A binder for this site on a glyoxalase/bleomycin resistance protein/dioxygenase from Anaeromyxobacter faces a patchwork of strands and loops, where hydrophobic side chains lie beside polar and charged ones. It has to cover the former without leaving the latter buried and unpaired. The structures and binding effects described here are all computed, not measured.

Target sequence: MLGNRHFTAMLPVTDVARARKFYEEKLGLHATRTLDNGDVLFQGDGGEFALYPREAPPKSDHTAMSWEVPDVRAEVKDLRARGVQFEEYPQLKTKEGVAEVGNETCAWFKDPDGNILCIHHHA

Starting binder, a 116-residue nanobody: QVQLQESGGGLVQAGGSLRLSCAASGNIFSSYLMGWYRQAPGKEREFVAGIYLSDTLYADSVKGRFTISRDNAKNTVYLQMNSLKPEDTAVYYCAALRIATMEYYWGQGTQVTVSS

Modelled complex:
């Protein structure tokens, strides 16, 4: 039964080495394996995903991955210090990259390939 | 899947008014930012107005002339457009945005034409 199996989310990138550098150096993740086909796996308590090479960058405008964090504003500050730039969405009234919407505090940024990433806190 | 149906578009003289309606399937207002966007021929789709819970937001080009509102019992969003100008001519789209995922659901659009 698949419910008893580990699964891996697959995240497309055009340059695996460049993307790995972003996730490790900017986000503080640690790659756990490099597979024979060149995919780079990140496994941890927060989840499991792999970077895989694709010729064209992703074209979707939706969030590819999200982290629940205890304090979004503190995380934004730390990530900015590492060089992450946060998106501004006027329709969400973001201030310095942070939106307060209902019971959610959210902030969005992109990896080097344009995958949209989110950090959030649900009160 | 969220489904949105716009109505209320048409031809109006400059200085006139129209009210657009957007009927939505299901109870999406607590989970979605509802909004109106417009697209003139040869131009990109642009934000017009949005509403989430009690908060509203307007593009600068329509502030003071357009009012977004909703009726939660009817699951319907409205755009009251006053003091219309020829440059307001566009196809108007209703949209529902699921905030955390940034997923948009679009209506089919309704034509608004403002004649001089």

Numbering is sequential along each chain and follows no antibody scheme. Every substitution is in the binder, and each variant is compared with the parent sequence, the best design so far. The starting binder has no reliably predicted pose.

## Tyr52Trp and Leu57Tyr

With Tyr52Trp and Leu57Tyr, both in CDR2, predicted affinity is lower. The larger aromatic side chains leave the binder still without a dependable pose, so no contacts explain the decline.

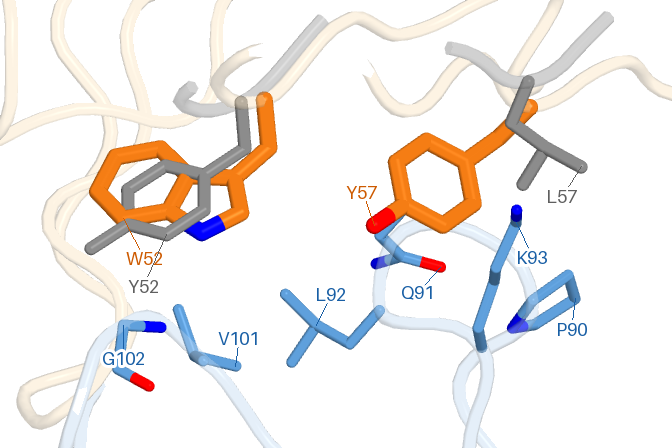
Tyr52Trp and Leu57Tyr with target Gln91, Leu92, Lys93 and Val101; in close-ups, old side chains are gray, new ones orange and target residues blue. These views use one predicted model apiece and draw its polar contacts as dashes; the text counts only contacts that most of the models share.

## Ile99Phe and Met102Asn

The CDR3 pair Ile99Phe and Met102Asn is predicted to be deleterious. One adds a ring and the other makes a hydrophobic position polar, but the pose stays uncertain and their effects cannot be separated.

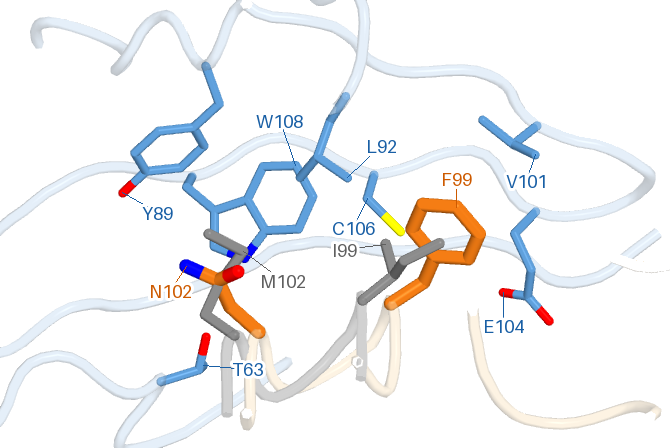
Ile99Phe and Met102Asn with target Tyr89, Val101 and Trp108.

## Tyr52Lys

Tyr52Lys makes the binder far more likely to bind, by the model. A well-defined pose appears, in which Lys52 forms a salt bridge with target Glu104, hydrogen-bonds to Asn103 and packs against Val101 and Glu104. A flexible hydrocarbon stem with a positive tip seems well suited to this mixed patch. This variant becomes the parent sequence.

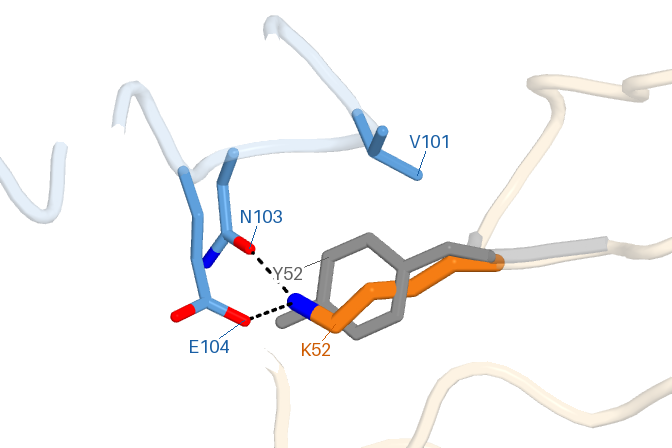
Tyr52Lys with target Val101, Asn103 and Glu104, the old binder laid onto the new pose.

## Lys52Leu and Met102Leu

Predicted affinity is lower for Lys52Leu with Met102Leu. Leu52 still touches target Val101 but cannot make the salt bridge or hydrogen bond, and neighboring CDR2 residues lose their packing on target Gly102 and Asn103. Leu102 keeps methionine's contacts with target Tyr89 and Trp108 and adds Ile116. Position 52 is the likelier cause, though neither change is tested alone.

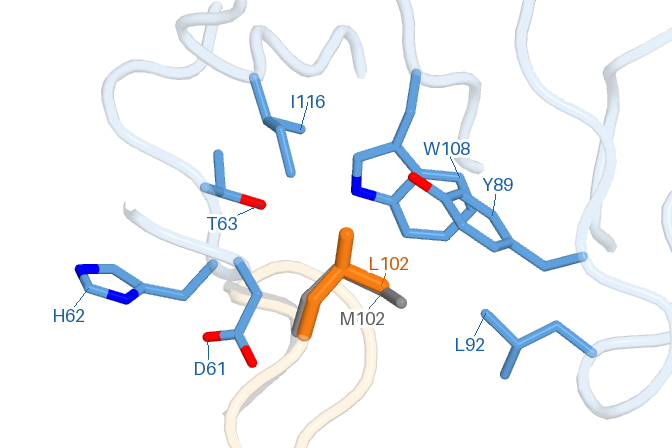
Met102Leu with target Tyr89, Trp108 and Ile116.

## Lys52Arg

Lys52Arg is predicted to be strongly deleterious. Arginine keeps the charge, yet the pose that placed lysine against target Asn103 and Glu104 becomes unreliable. Charge alone appears insufficient, and the longer, broader side chain may not fit.

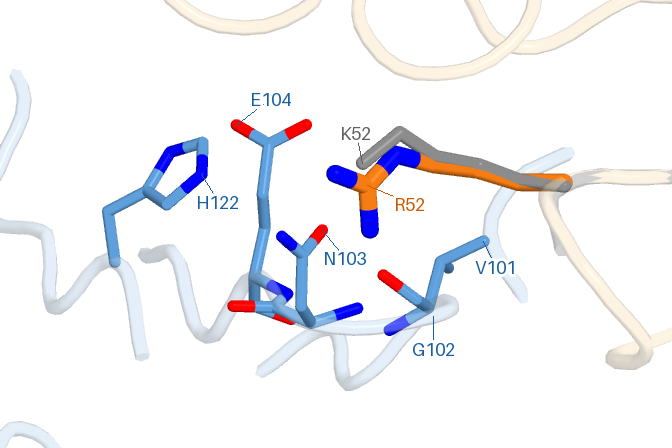
Lys52Arg with target Val101, Asn103 and Glu104, the variant laid onto the earlier design's pose.

## Leu53Pro

With Leu53Pro in CDR2, the binder is far less likely to bind, by the model. Leucine rests against target Gly102 and Asn103, whereas proline leaves no trustworthy pose. Its rigid ring may distort the loop that carries binder Lys52.

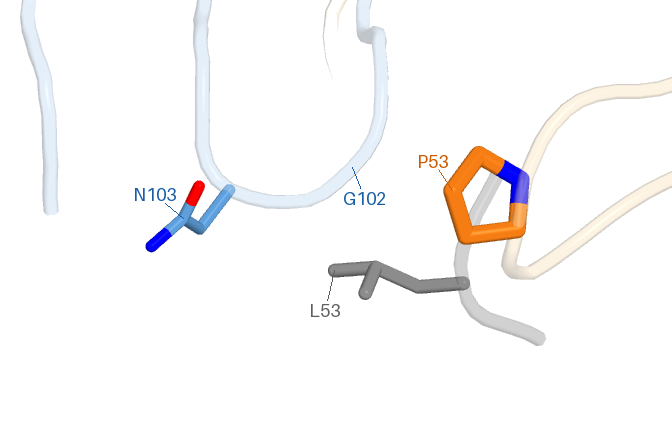
Leu53Pro with target Gly102 and Asn103.

## Leu33Tyr and Thr101Ala

Together, Leu33Tyr in CDR1 and Thr101Ala in CDR3 give higher predicted affinity. Leu33 only grazes the target, while Tyr33 hydrogen-bonds to the backbone of target Gln91 and packs against Leu92 and Val101. Ala101 keeps threonine's main-chain hydrogen bonds to target Thr63. Binder Tyr37, Leu57 and Ala100 also gain contacts. Tyrosine's reach is a plausible explanation, but the gain belongs to the pair, and both are carried forward.

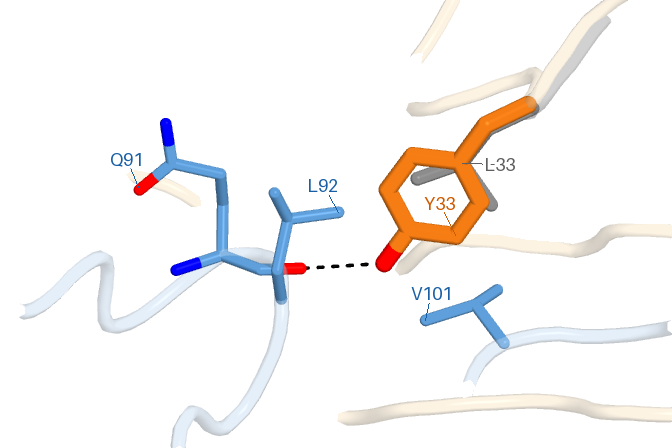
Leu33Tyr with target Gln91, Leu92 and Val101.

## Ile99His

Predicted affinity is much lower with Ile99His. Isoleucine lies against target Leu92, Val101, Glu104, Cys106 and Trp108, a largely hydrophobic surface. With histidine the model cannot place the binder reliably, perhaps because a polar ring is costly to bury there.

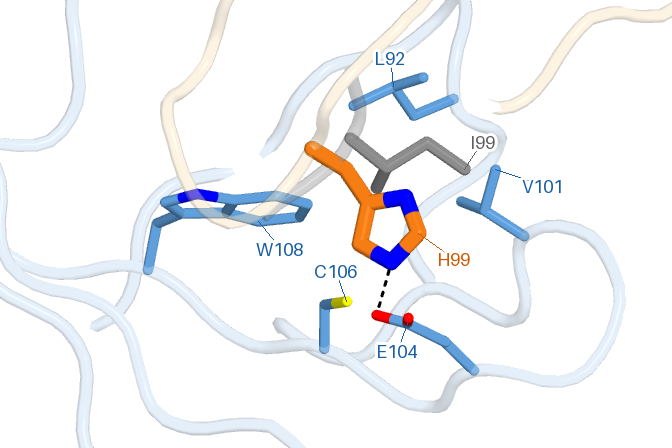
Ile99His with target Leu92, Val101, Glu104, Cys106 and Trp108.

## Tyr104Ile

Tyr104Ile, in CDR3, is predicted to be highly deleterious. Tyrosine hydrogen-bonds to target Gln91, and isoleucine yields no convincing pose. The missing hydroxyl may matter, as may any support the ring gives its own loop.

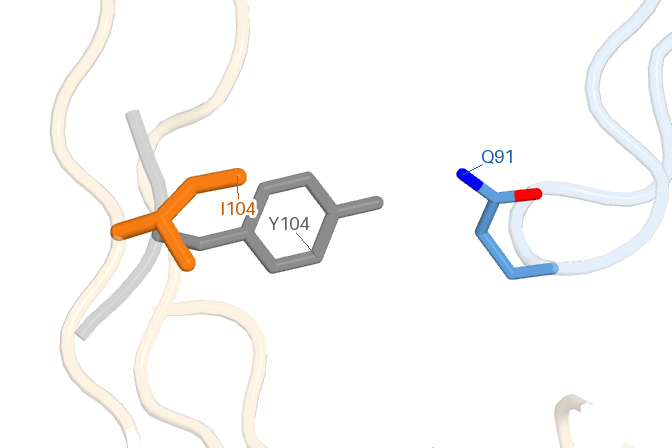
Tyr104Ile with target Gln91, the variant laid onto the earlier design's pose.

## Lys52Ser and Leu53His

A binder carrying Lys52Ser and Leu53His is much less likely to bind, by the model. Short, uncharged Ser52 loses the bonds to target Asn103 and Glu104 and only brushes Val101. His53 gives up leucine's packing on target Gly102 and Asn103. A new salt bridge from binder Asp55 to target Lys93 apparently cannot compensate.

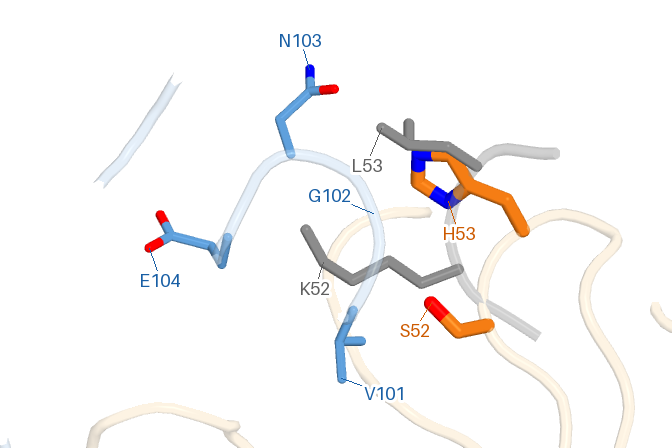
Lys52Ser and Leu53His with target Val101, Gly102, Asn103 and Glu104.

## Tyr58Phe and Ile99Gln

Combining Tyr58Phe in CDR2 with Ile99Gln leaves predicted affinity far lower. Position 58 loses its main-chain hydrogen bond to target Lys93, and binder Lys52 loses its bond to target Asn103. Gln99 keeps most of isoleucine's contacts but sets a polar amide against hydrophobic residues. Either substitution could be responsible.

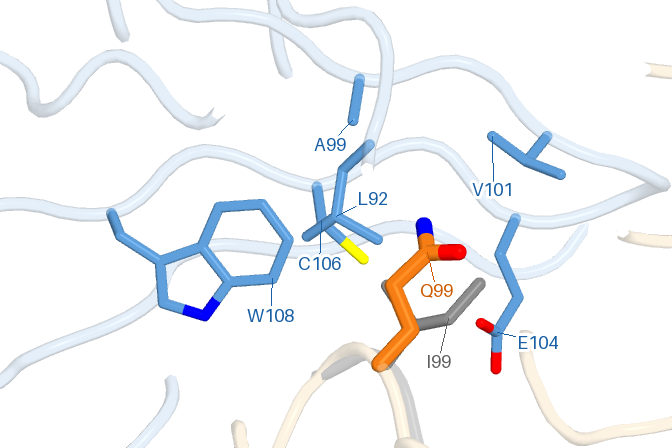
Ile99Gln with target Leu92, Val101, Cys106 and Trp108.

## Leu57Asp

Leu57Asp is predicted to be strongly deleterious. Leucine packs against target Leu92, Lys93 and Val101, but aspartate makes no lasting contact, despite the nearby positive charge. The pose shifts, and binder Tyr33 and Phe47 lose contacts with target Gln91. A carboxylate probably suits this hydrophobic spot poorly.

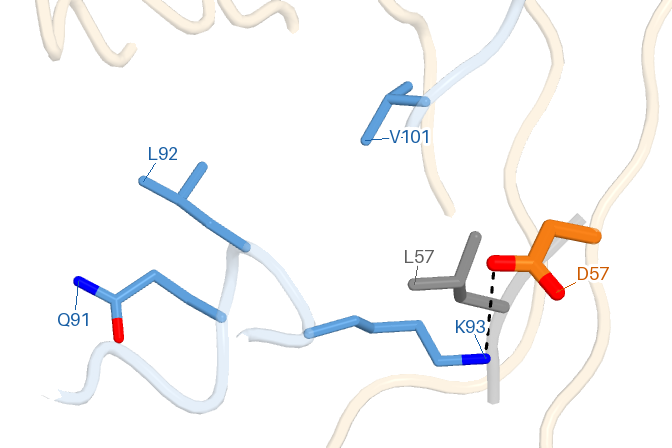
Leu57Asp with target Gln91, Leu92, Lys93 and Val101.

## Leu57Val

Predicted affinity is about the same with Leu57Val. The shorter valine keeps only the contact with target Lys93, which suggests that staying nonpolar matters more here than leucine's full reach. The parent sequence retains leucine.

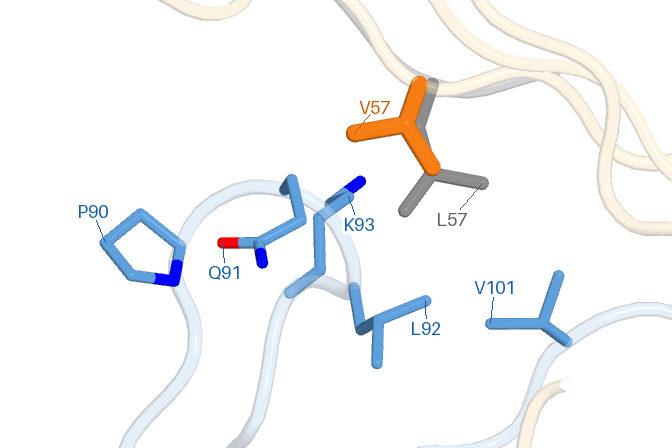
Leu57Val with target Leu92, Lys93 and Val101.

## Asp55Thr

Asp55Thr, in CDR2, is predicted to be beneficial. Both residues hydrogen-bond to the backbone of target Gly102, but threonine packs against Val101 where aspartate packs against Gly102. Adding a methyl group and removing a negative charge near target Glu100 may both help. Binder Lys63 also no longer sits close to the like-charged target Lys93. Thr55 joins the parent sequence.

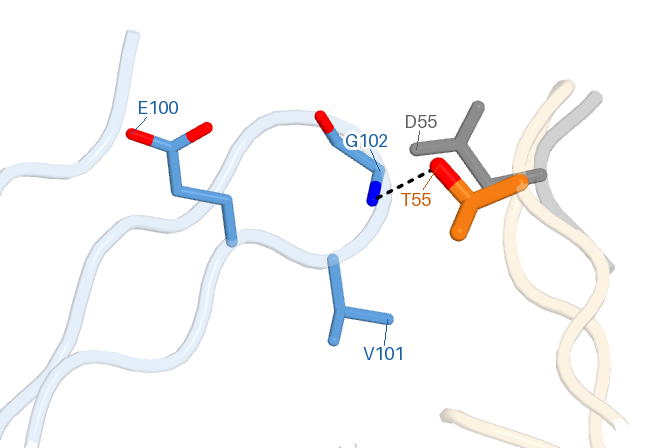
Asp55Thr with target Glu100, Val101 and Gly102.

## Ile99Leu

By the model, Ile99Leu leaves the binder about as likely to bind. Leucine keeps target Val101 and Glu104 and trades Cys106 and Trp108 for Leu92. This surface seems to accept either aliphatic shape, and isoleucine stays.

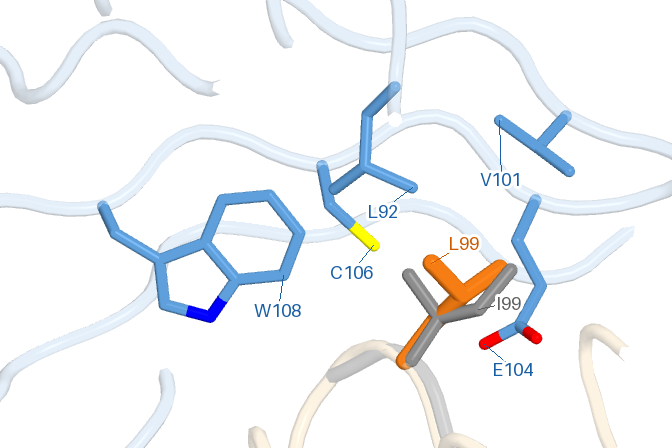
Ile99Leu with target Leu92, Val101, Glu104, Cys106 and Trp108.

## Tyr33Val

Predicted affinity is lower with Tyr33Val. Valine touches only target Val101, giving up tyrosine's hydrogen bond to the Gln91 backbone and its packing on Gln91 and Leu92. Other binder residues gain hydrophobic contacts, apparently too little to compensate. This single change supports a contribution from tyrosine itself.

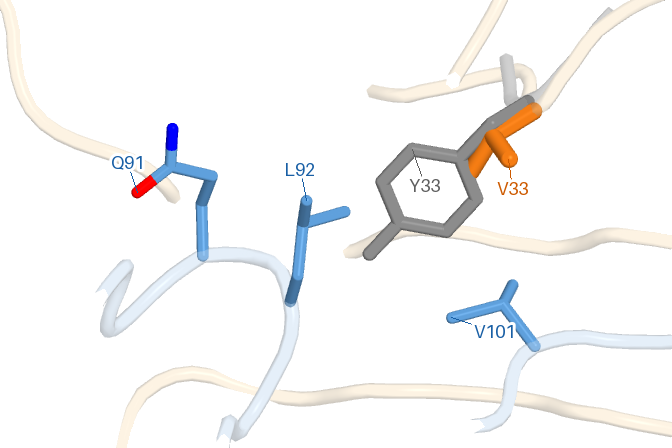
Tyr33Val with target Gln91, Leu92 and Val101.

## Thr55Met and Ala59Gln

With Thr55Met and Ala59Gln, both in CDR2, the binder is less likely to bind, by the model. Met55 spreads across target Glu100, Val101 and Gly102 but loses threonine's hydrogen bond. Gln59 loses alanine's faint contact with target Lys93. The missing bond is a plausible cause, although the two effects are not separated.

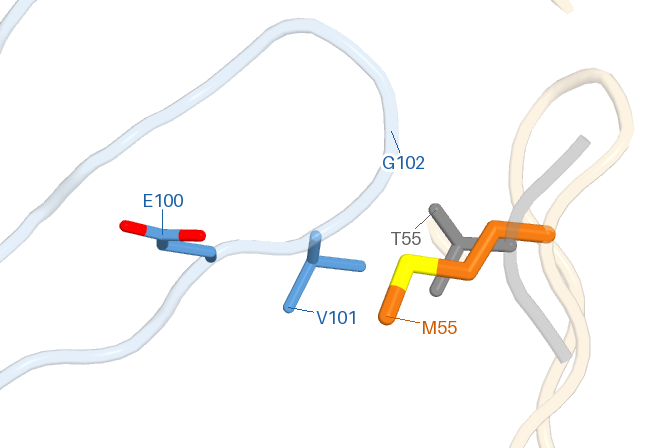
Thr55Met with target Glu100, Val101 and Gly102.

## Ala101Tyr

Ala101Tyr is predicted to be deleterious. The main-chain hydrogen bonds to target Thr63 persist, and the ring finds no partner on the target. The contacts do not explain the decline.

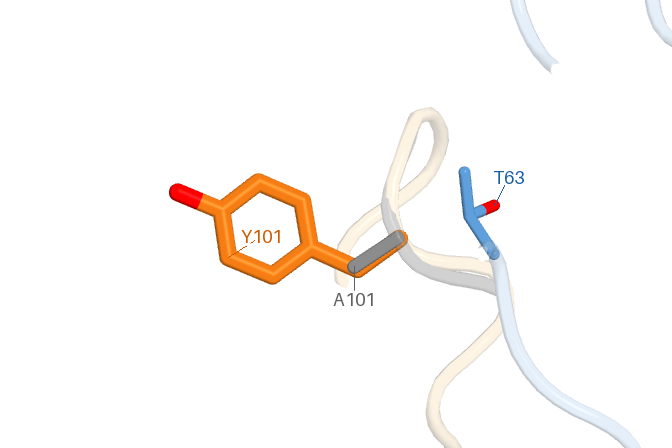
Ala101Tyr with target Thr63.

## Tyr58Trp

Tyr58Trp is predicted to be neutral. Tryptophan keeps the hydrogen bond to target Lys93, which comes from the binder's main chain and so need not depend on the ring. The substitution is not carried forward.

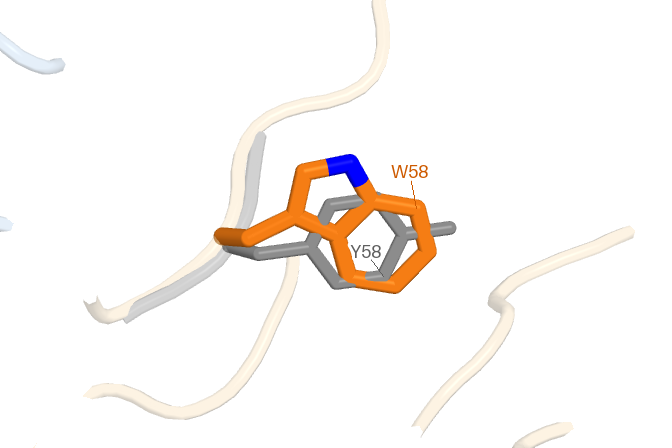
Tyr58Trp, with no target residue close enough to be drawn.

## The resulting design

The best design overall is the Asp55Thr variant, which also carries Leu33Tyr, Tyr52Lys and Thr101Ala. Its interface is confidently modelled, and its predicted affinity is far higher than that of the starting binder.

Final sequence: QVQLQESGGGLVQAGGSLRLSCAASGNIFSSYYMGWYRQAPGKEREFVAGIKLSTTLYADSVKGRFTISRDNAKNTVYLQMNSLKPEDTAVYYCAALRIAAMEYYWGQGTQVTVSS

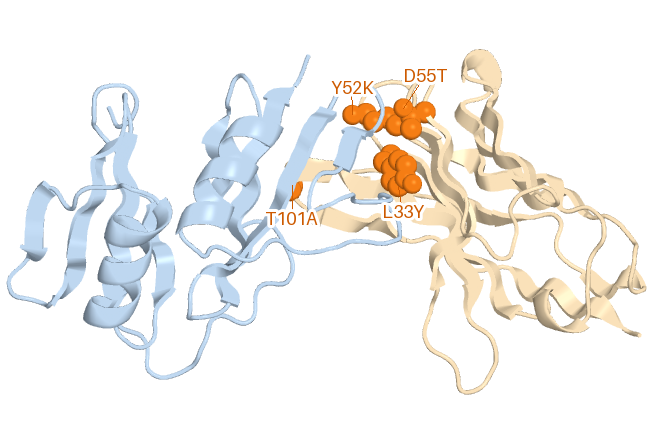
The final complex, with the target pale blue, the binder pale orange and side chains that differ from the start as orange spheres.

## What this target asks of a binder

At the target's Val101 to Glu104 stretch, the predictions favor binder Lys52 for its salt bridge and hydrogen bond, Leu53 for packing, and Thr55 as a small, neutral hydrogen-bonding residue.

Around target Gln91 to Lys93, they favor Tyr33 and Tyr104 for hydrogen bonds and a nonpolar leucine or valine at 57. Binder position 58 bonds through its main chain and takes tyrosine or tryptophan. Framework Tyr37 and Phe47 pack against target Gln91, and Asp60 pairs with target Lys93, though none of these three is varied.

In CDR3, the predictions favor isoleucine or leucine at 99, against the hydrophobic surface around target Val101. Binder Met102 covers target Tyr89 and Trp108, while Ala100 and Ala101 bond to target Thr63 through their main chains.

The predictions argue against arginine at binder position 52, proline at 53, aspartate at 57, histidine at 99, tyrosine at 101, and trading Tyr33 or Tyr104 for a smaller aliphatic residue.